Researcher: The target is a primase C-terminal domain-containing protein from Bifidobacterium longum, possibly just one domain of it: SWTRTKRAREVGVGRNCTLFDEARTLAYREVRRLPDRTPASSALLREYVRRTCHEINASFPDPLPVREVNDTAKSIHKWITTRSR

The starting binder is a nanobody: QVQLQESGGGLVQAGGSLRLSCAASGNIRRILLMGWYRQAPGKERELVAGITNVDAIGYADSVKGRFTISRDNAKNTVYLQMNSLKPEDTAVYYCAVRARLPDDPDDAYWYWGQGTQVTVSS

This is the structural model for those sequences.
Amino acid sequence: SWTRTKRAREVGVGRNCTLFDEARTLAYREVRRLPDRTPASSALLREYVRRTCHEINASFPDPLPVREVNDTAKSIHKWITTRSR
Amino acid sequence: QVQLQESGGGLVQAGGSLRLSCAASGNIRRILLMGWYRQAPGKERELVAGITNVDAIGYADSVKGRFTISRDNAKNTVYLQMNSLKPEDTAVYYCAVRARLPDDPDDAYWYWGQGTQVTVSS
Repeated sequence: SWTRTKRAREVGVGRNCTLFDEARTLAYREVRRLPDRTPASSALLREYVRRTCHEINASFPDPLPVREVNDTAKSIHKWITTRSR
Repeated sequence: QVQLQESGGGLVQAGGSLRLSCAASGNIRRILLMGWYRQAPGKERELVAGITNVDAIGYADSVKGRFTISRDNAKNTVYLQMNSLKPEDTAVYYCAVRARLPDDPDDAYWYWGQGTQVTVSS
């Protein structure tokens, strides 16, 4: 359990950086420009980023907690919507 | 080259239902998003519903609880079930698809259907 705790912290830091970079790049490349800028389109993009983050997280040997993944997704969505304006 | 085949529109009384279908065909590497936009006379085109390749779904607030989007990946087909239709839903509905093609793996493109009239009478 001690080994798992220490490894989880180290993997968590590396996973957070990997999660942010991979999900941001994928979402930016794949769905960066919807044809309109309505609230519905923003919500779709936000949900896309969230699901993408969870899919990437599921590929880690020791996935991050749901809250951390959701927080990362919110940050990415904010970054995309702020930068694309 | 991507082609969209739309079906399912028409005239219906208020409270009725319609189901729109849109099948994408052609030389497609990857579909990223499928959905519908609508445009009523004198109004701007708006997203009605969309579904992505990771099953992220979005709806316009005006249709939540009444419309349901789904897809069949084997057929590259998206469906919009429209229940409890109102006269305000009257519009031309356009299938929209974002896809990557084999000969341009780095860019994705938007493809639009010809539009399907939906008319809801009082």

How does it sit?

Modeller: All structures and binding outcomes here are computed, not measured. Numbering is sequential along each chain, and residues are the binder's unless marked as the target's. CDR1 and CDR3 surround target E30, with salt bridges from R30 and R100 and a hydrogen bond from R98 to its backbone. CDR2 lies along the target helix bearing L44, Y48 and R51. Y37, W110 and W112 cover the target loop around P35.

Researcher: R30 in CDR1 pairs with target E30, and D106 in CDR3 grazes target R29. What do R30Y and D106G do?

Modeller: They are predicted to improve binding, and both carry forward. Y30 hydrogen-bonds to target E30, R100 now packs against that glutamate, and G106 makes no lasting contact. Tyrosine may help by offering a hydrogen bond with less positive charge, but neither substitution is isolated.

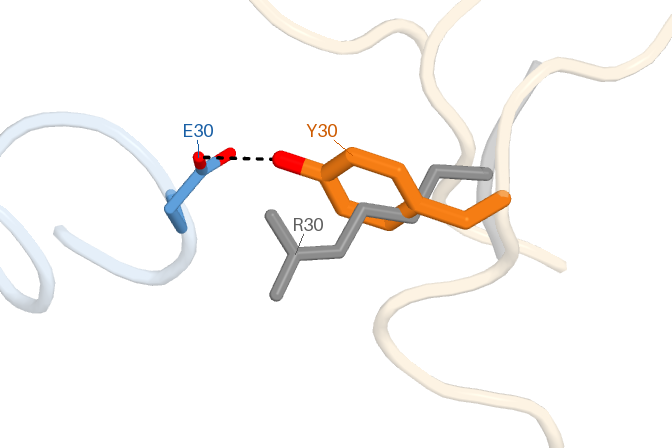
R30Y beside target E30, with the old side chain gray, the new one orange and target residues blue. In every panel, a dashed line is a polar contact in that particular model; a bond that most other predictions lack is treated as absent in the text.

Researcher: L33 in CDR1 brushes target L34 and L44, while D55 and Y59 in CDR2 brush target R51 and A40, respectively. What about L33Q, D55E and Y59Q?

Modeller: The design scores far below the best design so far and has no reliable pose, so all are dropped. A polar glutamine may be poorly suited to lying between target leucines.

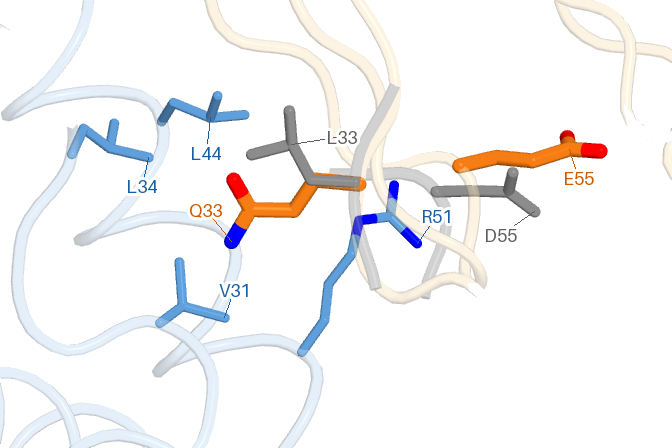
L33Q and D55E on the earlier pose, near target L34, L44 and R51.

Researcher: Take I57P, R98K and D107G. I57 skims target L44 and E47, R98 holds the target E30 backbone, and D107 skims target R29.

Modeller: Binding is predicted to be greatly impaired, with no clear placement. Lysine may miss arginine's hydrogen bond, or proline may distort CDR2.

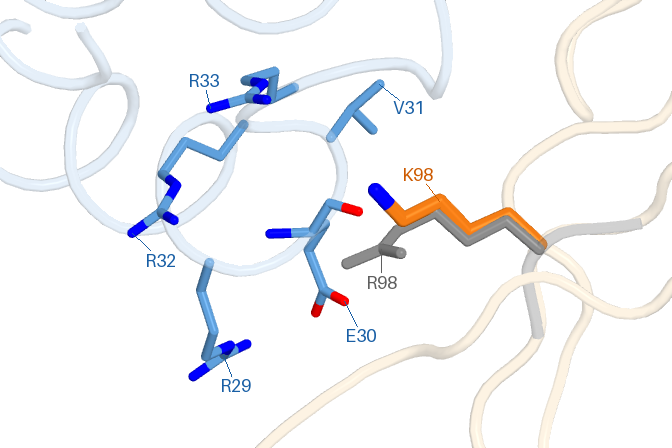
R98K on the earlier pose, near target E30 and V31.

Researcher: And L33I, D55L and G58M? L33 lies by the target leucines, D55 by target R51, and G58 just reaches target L44.

Modeller: The design is far less likely to bind, by the model, and its pose is uncertain. Methionine may need more room than position 58 offers, though any of the three could be responsible.

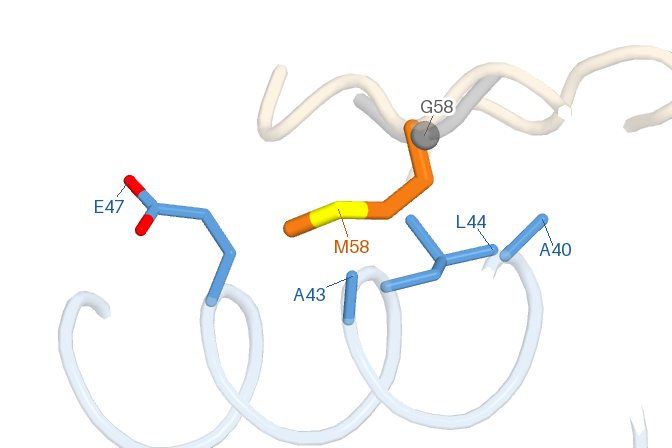
G58M on the earlier pose, near target A43 and L44.

Researcher: V54 rests on target Y48, R51 and E55. R100 pairs with target E30 but sits near the like-charged target R29, and G106 is free. How do V54I, R100Y and G106D fare?

Modeller: They score far below the best design so far, without a dependable pose. Isoleucine might crowd the helix, but the cause is unresolved.

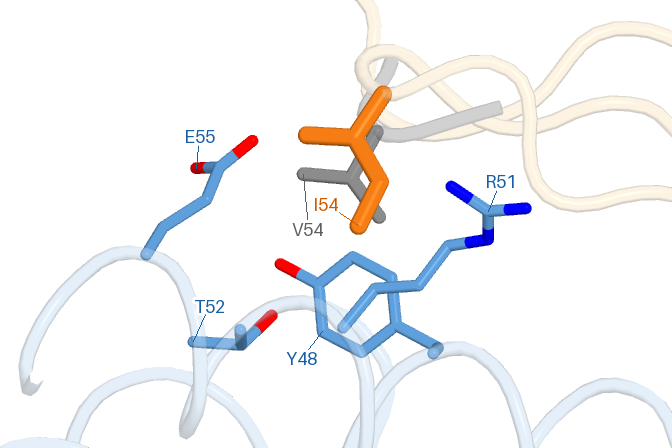
V54I on the earlier pose, near target Y48, R51 and E55.

Researcher: What about I57M, at the edge of target L44 and E47, with R100H, at the salt bridge to target E30?

Modeller: The pair is predicted to impair binding severely and yields no trustworthy pose. Histidine's ring might fit poorly there, though the methionine could equally be at fault.

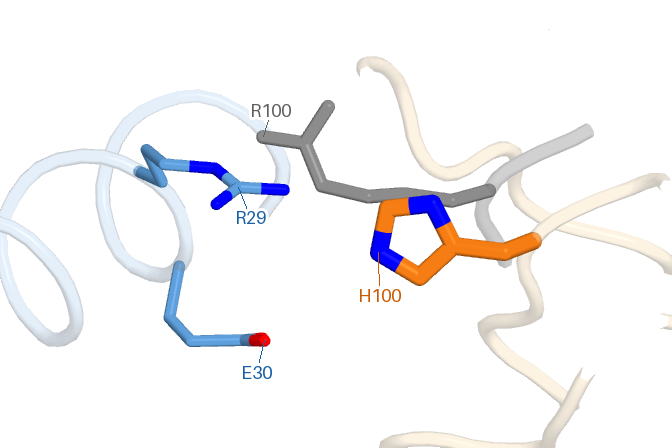
R100H beside target R29 and E30.

Researcher: L32 and R98 both lie against target E30, and I57 borders the helix. What follows from L32F, I57V and R98M?

Modeller: The design is much less likely to bind, by the model, and finds no settled position. Methionine cannot donate arginine's hydrogen bond to the target backbone, and phenylalanine may be too bulky.

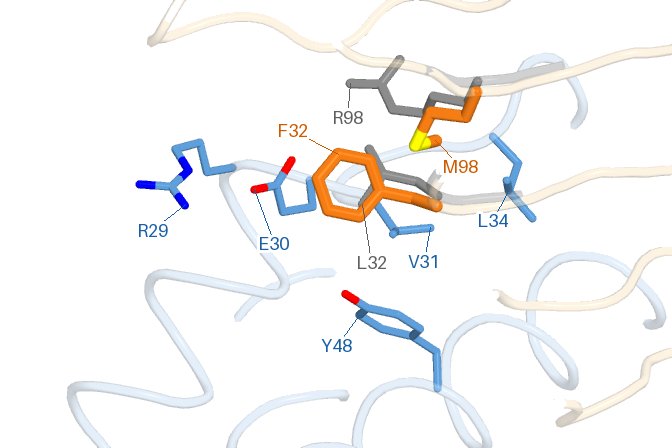
R98M and L32F on the earlier pose, near target E30 and Y48.

Researcher: A108 in CDR3 only just meets target E30. What does A108V do alone?

Modeller: It scores far below the best design so far, leaving the pose unreliable. The slight contact explains little, but a branched side chain may crowd the site or reshape CDR3.

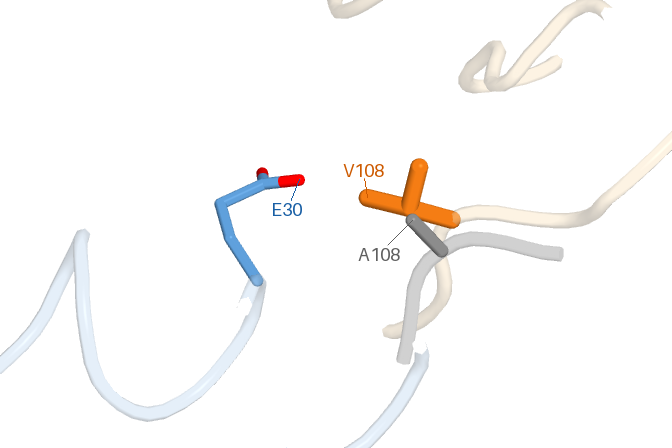
A108V beside target E30.

Researcher: Consider L32I, G58A and R100Q. L32 rests on target E30, G58 grazes target L44, and R100 lies between target E30 and R29.

Modeller: This design is more likely to bind, by the model, and all three are kept. I32 retains the packing, and A58 rests on target A43 and L44. Q100 gives up the salt bridge and only grazes target R29. Relief of charge repulsion may outweigh that loss.

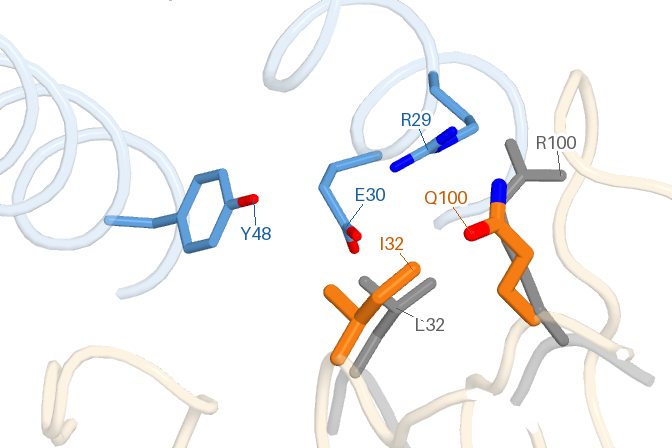
L32I and R100Q near target R29, E30 and Y48.

Researcher: V54 and A56 flank target Y48, and P105 in CDR3 brushes target R29. What about V54H, A56N and P105E?

Modeller: They are predicted to impair binding sharply, with no convincing pose. Larger polar groups may disrupt the close fit against the helix.

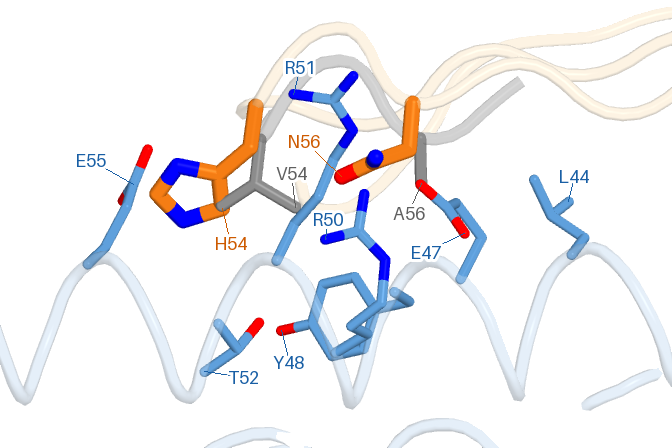
A56N and V54H on the earlier pose, near target E47, Y48 and R51.

Researcher: Q100 makes only glancing contact with target R29. What happens with Q100R alone?

Modeller: It scores far below the best design so far. The arginine skims target Y48 instead of regaining its salt bridge. The binder picks up contacts elsewhere, but I32 loses target E30, and T52 loses target L44 and Y48. Glutamine is thus favored in this background, perhaps because it avoids repelling target R29.

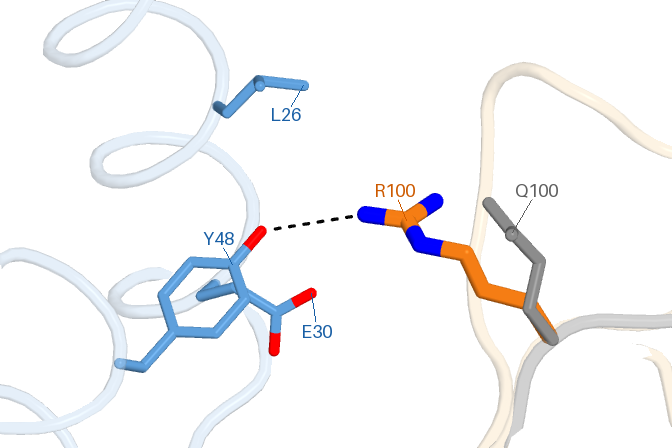
Q100R with the old binder laid onto the new pose, near target L26, E30 and Y48.

Researcher: A56 sits on target E47 and Y48, and A58 on target A43 and L44. How about A56V and A58F?

Modeller: The design is far less likely to bind, by the model, and cannot be placed reliably. Both add bulk where CDR2 probably has little clearance.

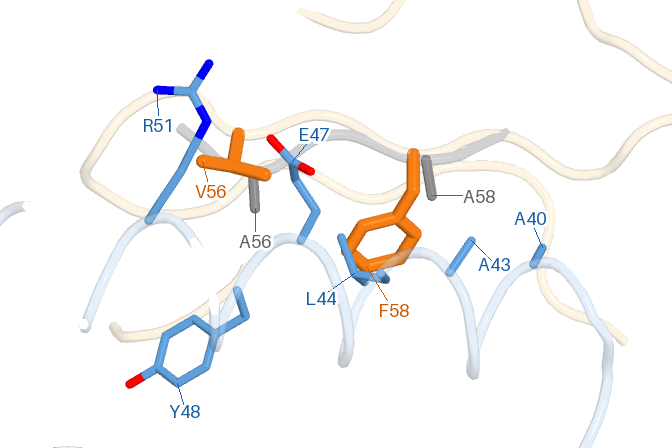
A58F and A56V on the earlier pose, near target A43, L44 and Y48.

Researcher: W110 in CDR3 covers target R33, L34 and P35 and hydrogen-bonds to the target R33 backbone. What does W110A do?

Modeller: It is predicted to impair binding greatly, and no firm pose remains. Alanine has neither the broad ring nor its hydrogen-bond donor, so tryptophan probably anchors the binder on this loop.

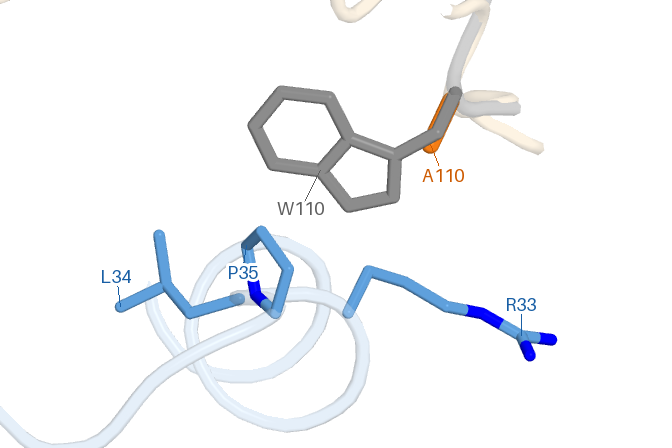
W110A on the earlier pose, near target R33, L34 and P35.

Researcher: A58 lies on target A43 and L44, D107 now forms a salt bridge with target R33, and Y109 has no stable contact. What about A58G, D107N and Y109R?

Modeller: The design scores above the best design so far and replaces it. G58 only brushes target L44, and neither N107 nor R109 holds the target. L33, T52 and V54 shed some helix contacts, while Y30 gains target R4, and I31 gains target W2 and a backbone hydrogen bond with target S1. A shift toward the target's N-terminus may explain the gain, though no one substitution can be credited.

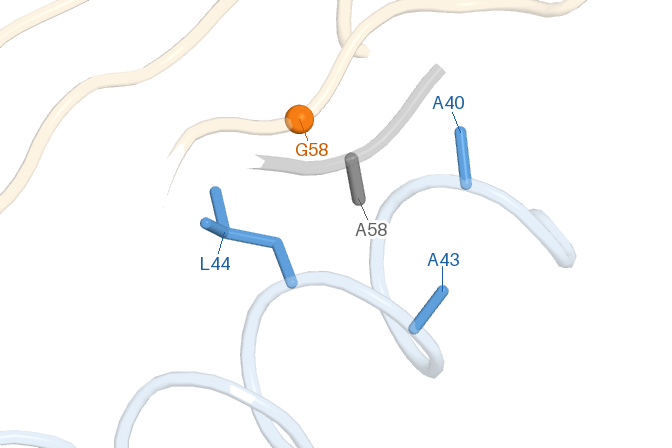
A58G near target A40, A43 and L44.

Researcher: Binder R29 skims target S1 and T5. Y30 lies along target W2, T3 and R4 and hydrogen-bonds to target E30. How do R29N and Y30A fare?

Modeller: They make binding far less likely, by the model, and the pose becomes doubtful. Losing the ring that links the target's N-terminus and helix is the more plausible cause.

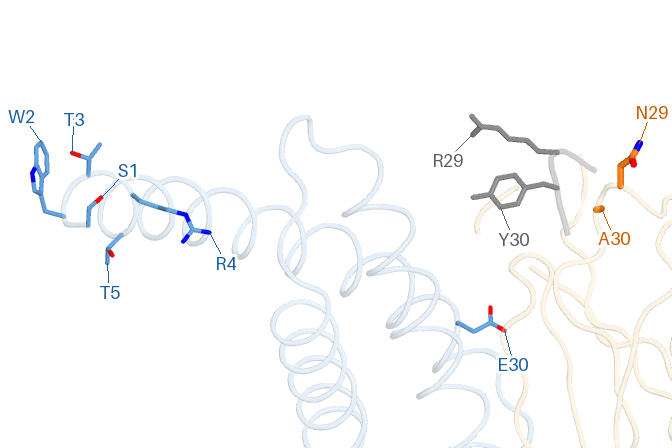
Y30A and R29N near target W2, T3, R4 and E30.

Researcher: M34 and N53 both press on target W2, and A108 now packs against target E30. What about M34Y, N53W and A108Y?

Modeller: A large impairment of binding is predicted, with no credible pose. The rings may fill the space target W2 needs, and valine was already unfavorable at 108.

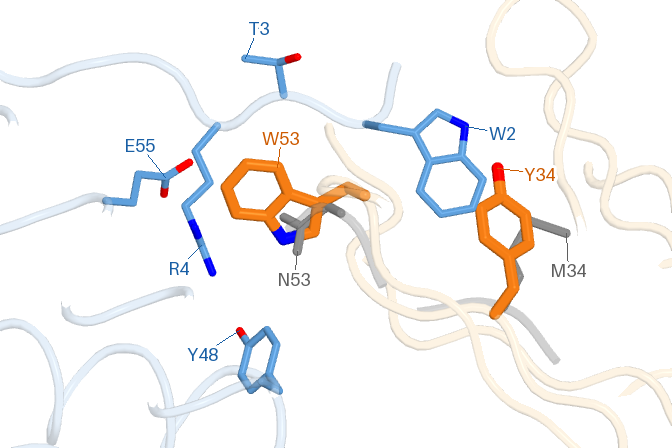
N53W and M34Y on the earlier pose, near target W2 and Y48.

Researcher: Y59 lightly touches target A40. What does Y59M do?

Modeller: It is predicted to improve binding and is kept. M59 touches target A40 just as lightly, while L33 regains its packing on target L44. The flexible side chain may let the binder settle, but its own contact does not explain the gain.

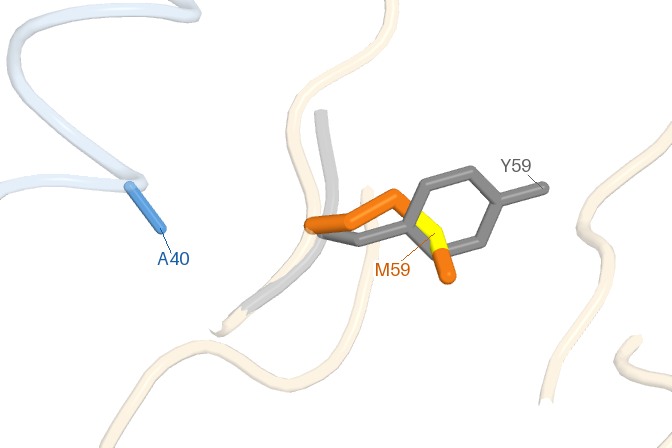
Y59M beside target A40.

Researcher: Y30 spans target T3, R4 and E30, I32 rests on target E30 and Y48, and G106 grazes target R29. What about Y30R, I32L and G106D?

Modeller: The design scores far below the best design so far. R30 forms a salt bridge with target E30, L32 keeps only that glutamate, and D106 just grazes target R29. I31 loses target S1 and W2, and M34 loses target W2. The looser hold on the N-terminus probably matters.

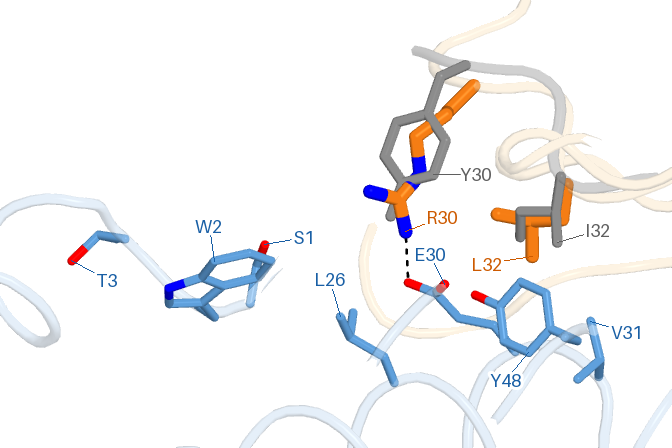
Y30R and I32L near target W2, E30 and Y48.

Researcher: And Y30R, M59Y and G106D, with Y30 spanning that same site, M59 by target A40 and G106 by target R29?

Modeller: They are predicted to impair binding heavily. R30 and D106 form salt bridges with target E30 and R29, respectively, and Y59 still brushes target A40. However, framework D72, K75 and N76 lose hydrogen bonds to target S1 and W2, which the charge pairs apparently cannot make up for.

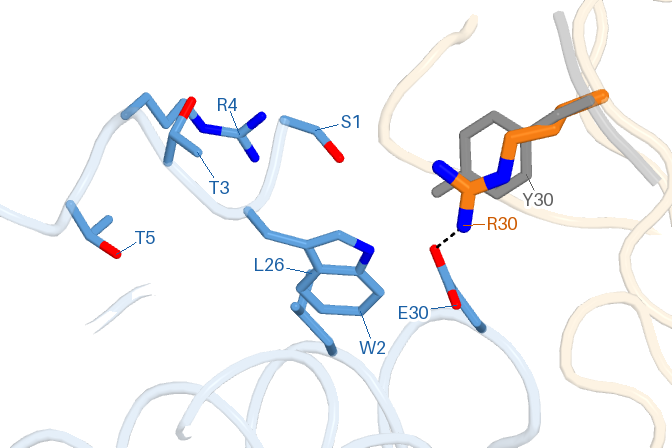
Y30R near target W2, T3, R4 and E30.

Researcher: Which design is best overall?

Modeller: The one that adds Y59M. It scores far above the start, has a confidently predicted interface, and carries R30Y, L32I, Y59M, R100Q, D106G, D107N and Y109R.

Its sequence is: QVQLQESGGGLVQAGGSLRLSCAASGNIRYIILMGWYRQAPGKERELVAGITNVDAIGMADSVKGRFTISRDNAKNTVYLQMNSLKPEDTAVYYCAVRAQLPDDPGNARWYWGQGTQVTVSS

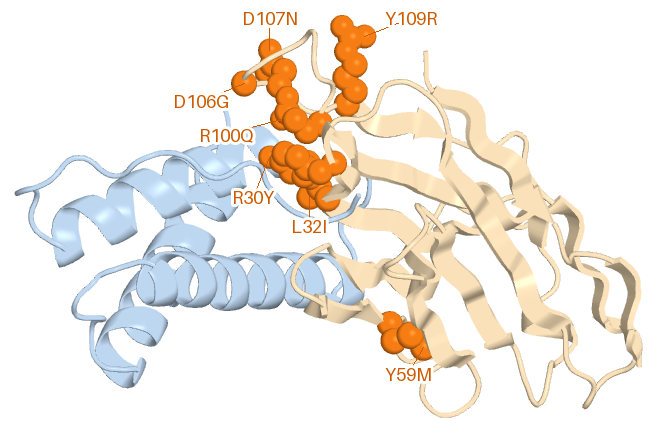
The final complex, with the target pale blue, the binder pale orange and side chains that differ from the start as orange spheres.

Researcher: What does this target want from a binder?

Modeller: The predictions favor tryptophan at 110 over target L34 and P35, supported by Y37 and W112. Around target E30, they favor tyrosine at 30, an aliphatic residue at 32, arginine at 98 for the backbone hydrogen bond, small alanine at 108 and neutral glutamine at 100. Target S1 and W2 are held by I31, M34, N53 and the nearby framework. Along the target L44 and Y48 helix, the preferred design has hydrophobic L33 and compact residues at 54, 56 and 58, with methionine at 59 near target A40.

The evidence is clearest for 59, 100, 108 and 110, each changed alone. The predictions argue against bulk at 108, arginine at 100 and losing the ring at 110. More tentatively, they advise against enlarging CDR2's close-fitting side chains or trading the hold on the target's N-terminus for salt bridges.